A tryptophan, the only one in the site, lay in a loop near the C-terminus of the target, the RNA polymerase-binding transcription factor DksA from Kushneria. The site also took in a cysteine-bearing loop and a helical stretch rich in arginine and glutamate. The binder was a 119-residue nanobody.

Target sequence: MNERQMALEALRYDLRERLRHYRPERSGTPGGPQPATEDDMTRHLARTRQELERVERTLLRIASGEGEYCARCMMTLDGWQLTADPCTTLCAHCQAQPWHHDSPR

Starting binder: EVQLLESGGGLVQPGGSLRLSCAASGRISGVIAMAWFRQAPGKERELVSEINMNGRTVYADSVKGRFTISRDNSKNTLYLQMNSLKPEDTAVYYCNADEEGYDSEPTYWGQGTLVTVSS

All structures and outcomes were computed, with each effect resting on a prediction of the interface and none on measurement. Numbering ran sequentially along each chain, not by an antibody scheme. Each mutant was made from and compared with the incumbent, the best design so far. The starting binder could not be placed confidently on the target.

The first mutant combined Tyr59 to Trp in CDR2 with Asn96 to Ser, Asp98 to Ser and Asp103 to Lys in CDR3, and was predicted to bind less tightly than the incumbent. The swaps removed two negative charges and added a positive one, but neither design had a reliable pose, so contacts could not explain the loss.

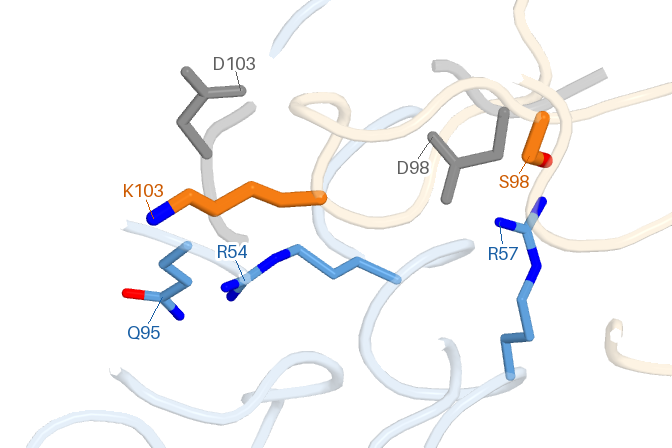
Asp98 to Ser and Asp103 to Lys, with old side chains gray, new ones orange, and target Arg54, Arg57 and Gln95 blue. These views use one predicted model apiece and draw its polar contacts as dashes; the text goes by what most predictions agree on, which may be fewer bonds.

For Ala35 to Val in CDR1 with Ser104 to Arg in CDR3, the computed result was a neutral change. Val35 only grazed target Arg57, and Arg104 found no lasting partner. Neither was kept.

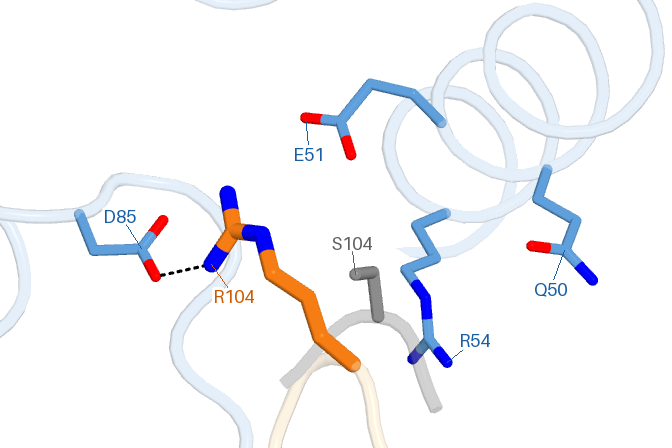
Ser104 to Arg, with target Gln50, Glu51, Arg54 and Asp85.

Glu50 to Thr and Arg56 to Tyr in CDR2, with Asp98 to Glu and Tyr102 to Asp in CDR3, gave a predicted regression. CDR2 lost two charged side chains, but the placement remained uncertain and the cause could not be traced.

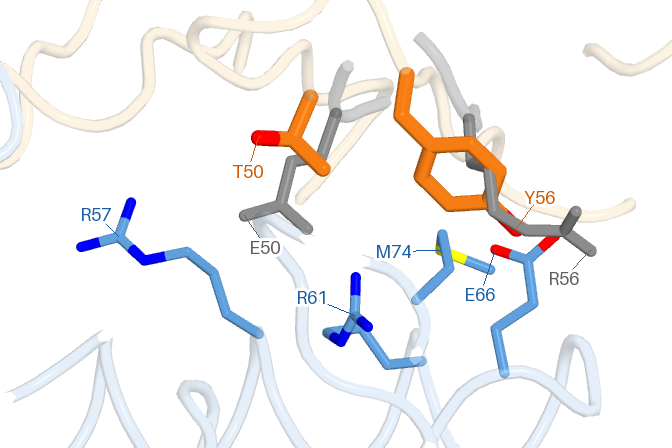
Arg56 to Tyr and Glu50 to Thr, with target Arg57, Arg61, Glu66 and Met74.

Next to the incumbent, the mutant with Ala33 to Ser in CDR1 and Asn54 to Leu in CDR2 was expected to bind better. A defined pose emerged in which Leu54 rested against Arg72, Cys73 and Met74 of the target's cysteine loop, while Ser33 brushed target Arg57 and Arg61. Leucine plausibly suited the nonpolar, sulfur-containing side chains there, although the swaps were not tested separately. Both were carried forward.

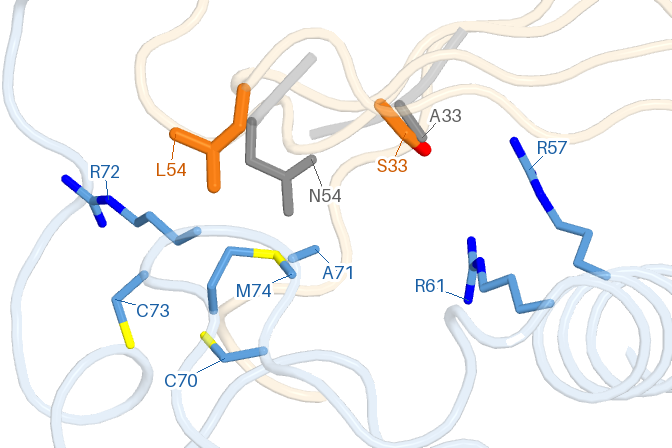
Asn54 to Leu and Ala33 to Ser, with target Arg57, Arg61 and Cys70 through Met74.

The mutant carrying Met53 to His in CDR2 and Asp98 to Tyr in CDR3 was predicted to bind less tightly. Met53 had made only slight contact with target Ala71, and Asp98 with target Arg57 and Arg61. With rings at both positions the pose became unreliable, a loss those faint contacts did not explain.

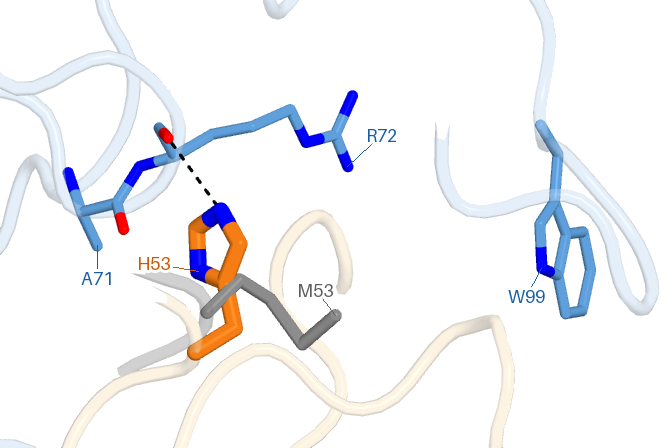
Met53 to His, with target Ala71, Arg72 and Trp99.

Leu54 to Thr, made alone in CDR2, was a predicted setback. Leucine had lain against target Arg72, Cys73 and Met74, whereas the threonine mutant could not be positioned with confidence. Threonine, shorter and branched next to the backbone, may have fitted poorly against this loop.

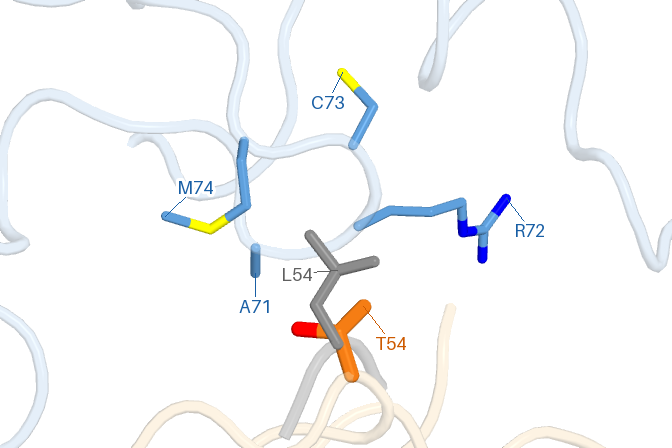
Leu54 to Thr, with target Ala71, Arg72, Cys73 and Met74.

Ile28 to Trp in CDR1, Met53 to Tyr in CDR2, and Asp98 to Glu and Asp103 to Glu in CDR3 together produced a computed regression. Ile28 and Asp103 had held no stable contact, and the other two had only skimmed the target. All four replacements were larger and the pose became uncertain, but no single cause stood out.

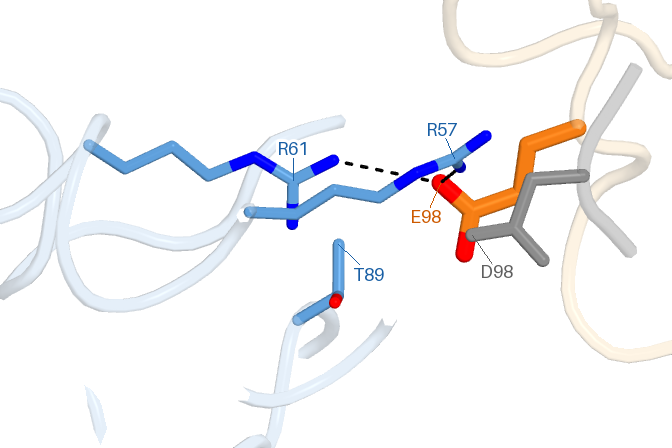
Asp98 to Glu, with target Arg57, Arg61 and Thr89.

Against the incumbent, a mutant with Glu50 to Phe and Leu54 to Phe in CDR2, plus Gly101 to Arg and Glu105 to Leu in CDR3, was expected to bind far worse. It had no dependable pose. The binder's Glu50 had formed salt bridges with target Arg57 and Arg61, which phenylalanine could not make, and Leu54 had covered the cysteine loop. Gly101 and Glu105 had made little or no contact. Losing two acids and gaining an arginine probably suited the arginine-rich helix poorly.

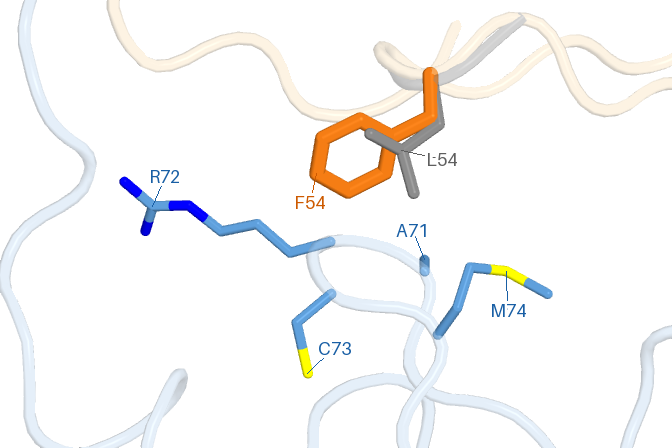
Leu54 to Phe, laid onto the earlier design's pose, with target Ala71, Arg72, Cys73 and Met74.

The CDR2 mutant with Met53 to His and Leu54 to Ser was predicted to bind about as tightly as the incumbent. His53 leaned on target Arg72, where methionine had only grazed Ala71, and Ser54 retained just the Met74 contact of leucine. The pair apparently shared out the packing, showing that position 54 did not strictly need a hydrophobic residue. The incumbent stayed.

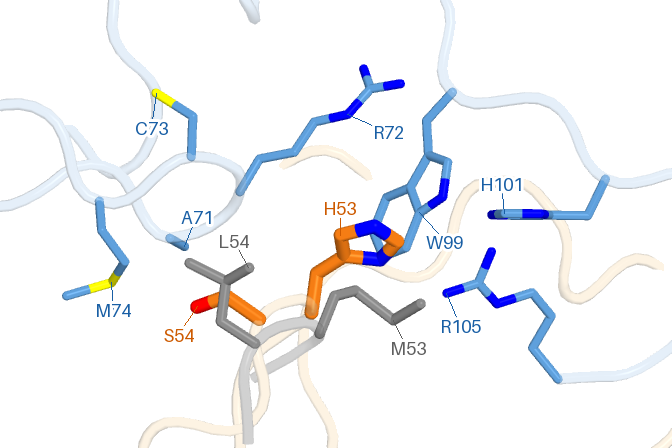
Leu54 to Ser and Met53 to His, with target Ala71 through Met74 and Trp99.

For Ser29 to Asn and Gly30 to Gln in CDR1, with Asp98 to Tyr and Glu105 to Tyr in CDR3, the prediction was an improvement. The CDR1 positions gave up a backbone hydrogen bond and a light touch on target Trp99. In CDR3, where the acids had scarcely reached the helix, Tyr98 hydrogen-bonded to target Arg54 and lay against Arg54 and Arg57. Tyr105 also rested on target Arg54 and made a backbone hydrogen bond to Gln50.

Aromatic rings pack well along arginine side chains, so the tyrosines were the likely source of the gain. Tyr98 had, however, also appeared in a setback alongside His53, so its value seemed to depend on context. All four swaps were kept.

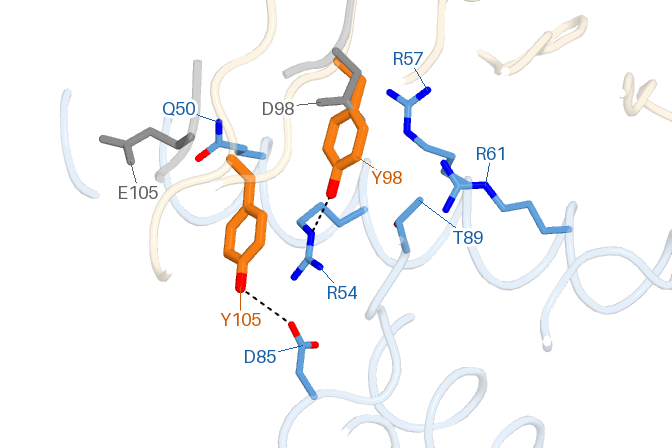
Asp98 to Tyr and Glu105 to Tyr, with target Gln50, Arg54, Arg57 and Arg61.

Pro106 to Val in CDR3 brought no computed change from the incumbent. Both small nonpolar residues merely brushed target Gln50, and the swap was not adopted.

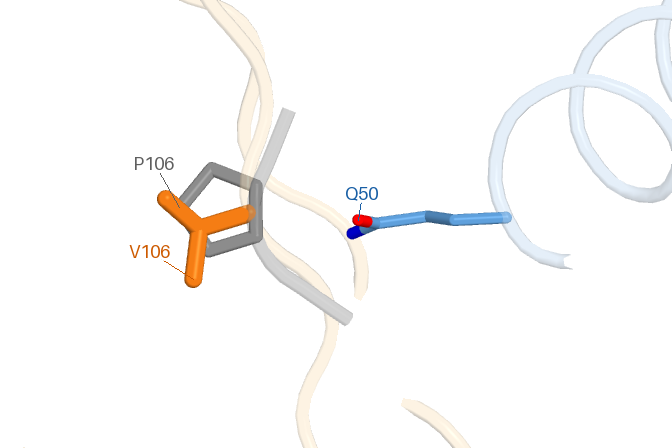
Pro106 to Val, with target Gln50.

Next to the incumbent, the Pro106 to Asp mutant was expected to bind better. Aspartate lost the slight contact with target Gln50 and made no stable one of its own, but the binder's Tyr105 now packed against that glutamine and its framework Phe37 against target Glu53. The benefit therefore seemed indirect. Since valine had been neutral, removing proline was evidently not enough, and aspartate's charge or backbone preferences may have helped CDR3 settle. Asp106 was carried forward.

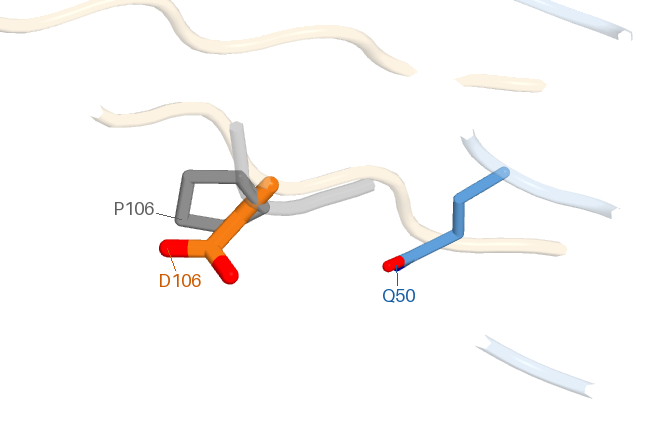
Pro106 to Asp, with target Gln50.

The Gln30 to Gly mutant, a reversion in CDR1, was predicted to bind about as tightly. In the incumbent, Gln30 had come to lie against target Trp99 and hydrogen-bond to its backbone, while glycine only skimmed it. Those contacts apparently added little. Gln30 remained.

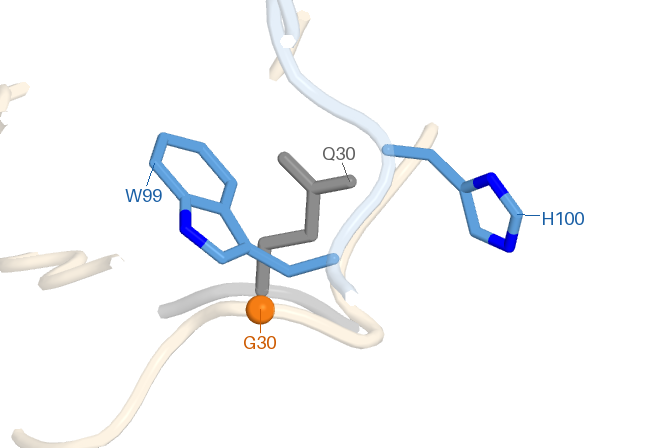
Gln30 to Gly, with target Trp99 and His100.

Asn52 to Thr, Leu54 to Ser and Val58 to Ala in CDR2, with Asp103 to Asn in CDR3, amounted to a predicted improvement. Leu54 had packed on target Ala71, Arg72 and Met74. Ser54 instead hydrogen-bonded to the backbone of target Cys70 and Ala71 and lay against Arg72 and Cys73, and the main chains of both Met53 and Ser54 bonded to that of Ala71. Thr52 packed on target Ala71, which asparagine had only grazed. Ala58 kept valine's contact with target Leu60 but not those with Ser64 and Glu66, and position 103 stayed clear of the target.

Elsewhere, the binder's Arg56 moved from target Met74 to Tyr69 and Thr107 gained a hydrogen bond to target Glu53, while Gln30 and Phe37 lost their packing. Smaller side chains probably let CDR2 approach the loop's backbone, although no swap was isolated. All four were kept.

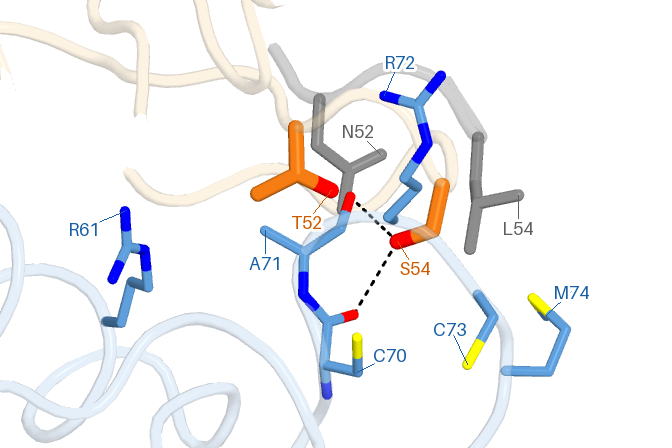
Leu54 to Ser and Asn52 to Thr, with target Arg61 and Cys70 through Met74.

Thr52 to Phe, Ser54 to His and Tyr59 to Val in CDR2, with Tyr105 to Trp in CDR3, gave a large computed regression. Phe52 reached beyond target Ala71 to Arg61 and Glu66. His54 kept a hydrogen bond to the backbone of Ala71 but lost the one to Cys70, and the main-chain pairing of positions 53 and 54 disappeared. Val59 lost tyrosine's backbone hydrogen bond to target Ser64, and Trp105 preserved the helix packing but not the backbone bond to target Arg47. New contacts, including a hydrogen bond from Glu100 to target Thr89, did not compensate. The added bulk may have held CDR2 off the loop.

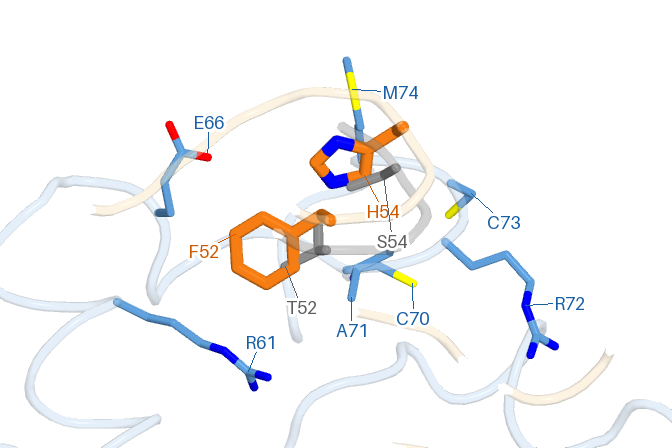
Ser54 to His and Thr52 to Phe, with target Arg61, Glu66 and Cys70 through Met74.

Compared with the incumbent, the mutant with Ala35 to Leu in CDR1, Glu50 to Gln and Arg56 to Asp in CDR2, and Tyr98 to Leu in CDR3 was expected to bind far worse. No reliable pose remained. Gln50 lacked the charge that had paired with target Arg57 and Arg61, and Asp56 put an acid where arginine had formed a salt bridge with target Glu66. Leu98 could not supply tyrosine's hydrogen bond to target Arg54, and Leu35 added bulk where alanine had grazed Arg57. Any of these could have contributed.

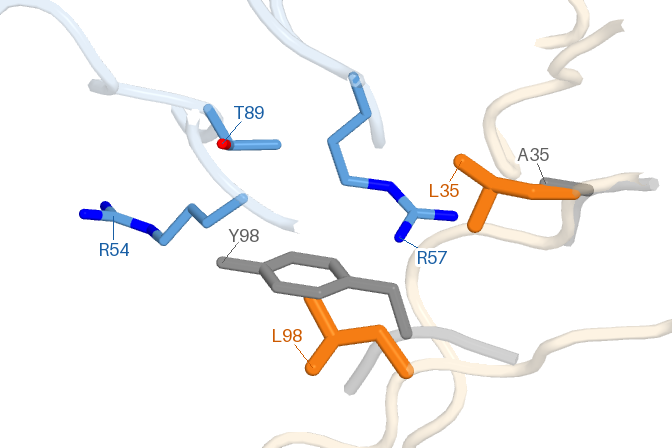
Tyr98 to Leu and Ala35 to Leu, laid onto the earlier design's pose, with target Arg54, Arg57 and Thr89.

The best design overall was the mutant that introduced Thr52, Ser54, Ala58 and Asn103, having inherited Asn29, Gln30, Ser33, Tyr98, Tyr105 and Asp106. It had a confidently modelled interface and was predicted to bind far better than the starting binder.

Final binder: EVQLLESGGGLVQPGGSLRLSCAASGRINQVISMAWFRQAPGKERELVSEITMSGRTAYADSVKGRFTISRDNSKNTLYLQMNSLKPEDTAVYYCNAYEEGYNSYDTYWGQGTLVTVSS

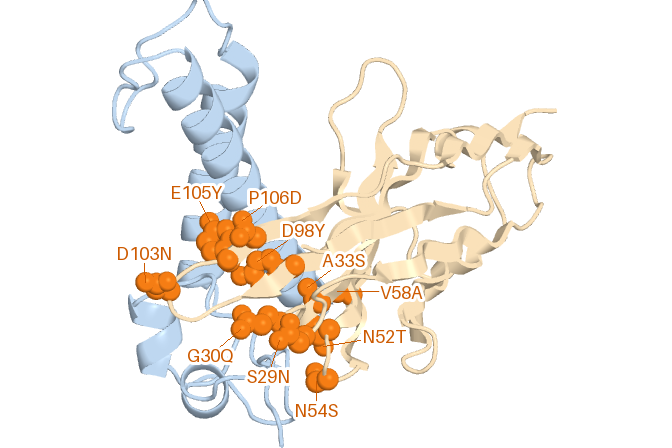
The final complex, with the target pale blue, the binder pale orange, and side chains that differ from the start as orange spheres.

Along the target's helix, the predictions favored acids and aromatic rings facing the arginines. The binder's Glu50 paired with target Arg57 and Arg61, and Glu100 with target Arg54, while Tyr98 and Tyr105 packed around Arg54. Polar residues at binder positions 96, 106 and 107 added hydrogen bonds to target Arg57, Gln50 and Glu53, respectively. At the cysteine loop, they favored compact side chains, with Thr52 and Ser54 beside the backbone of target Cys70 and Ala71, and a positive Arg56 facing target Glu66.

The predictions weighed against threonine at binder position 54 and, on the evidence of combined swaps only, against aromatic bulk at 52 and 54 or removing the charges at 50 and 56. Contact between position 30 and target Trp99 appeared dispensable.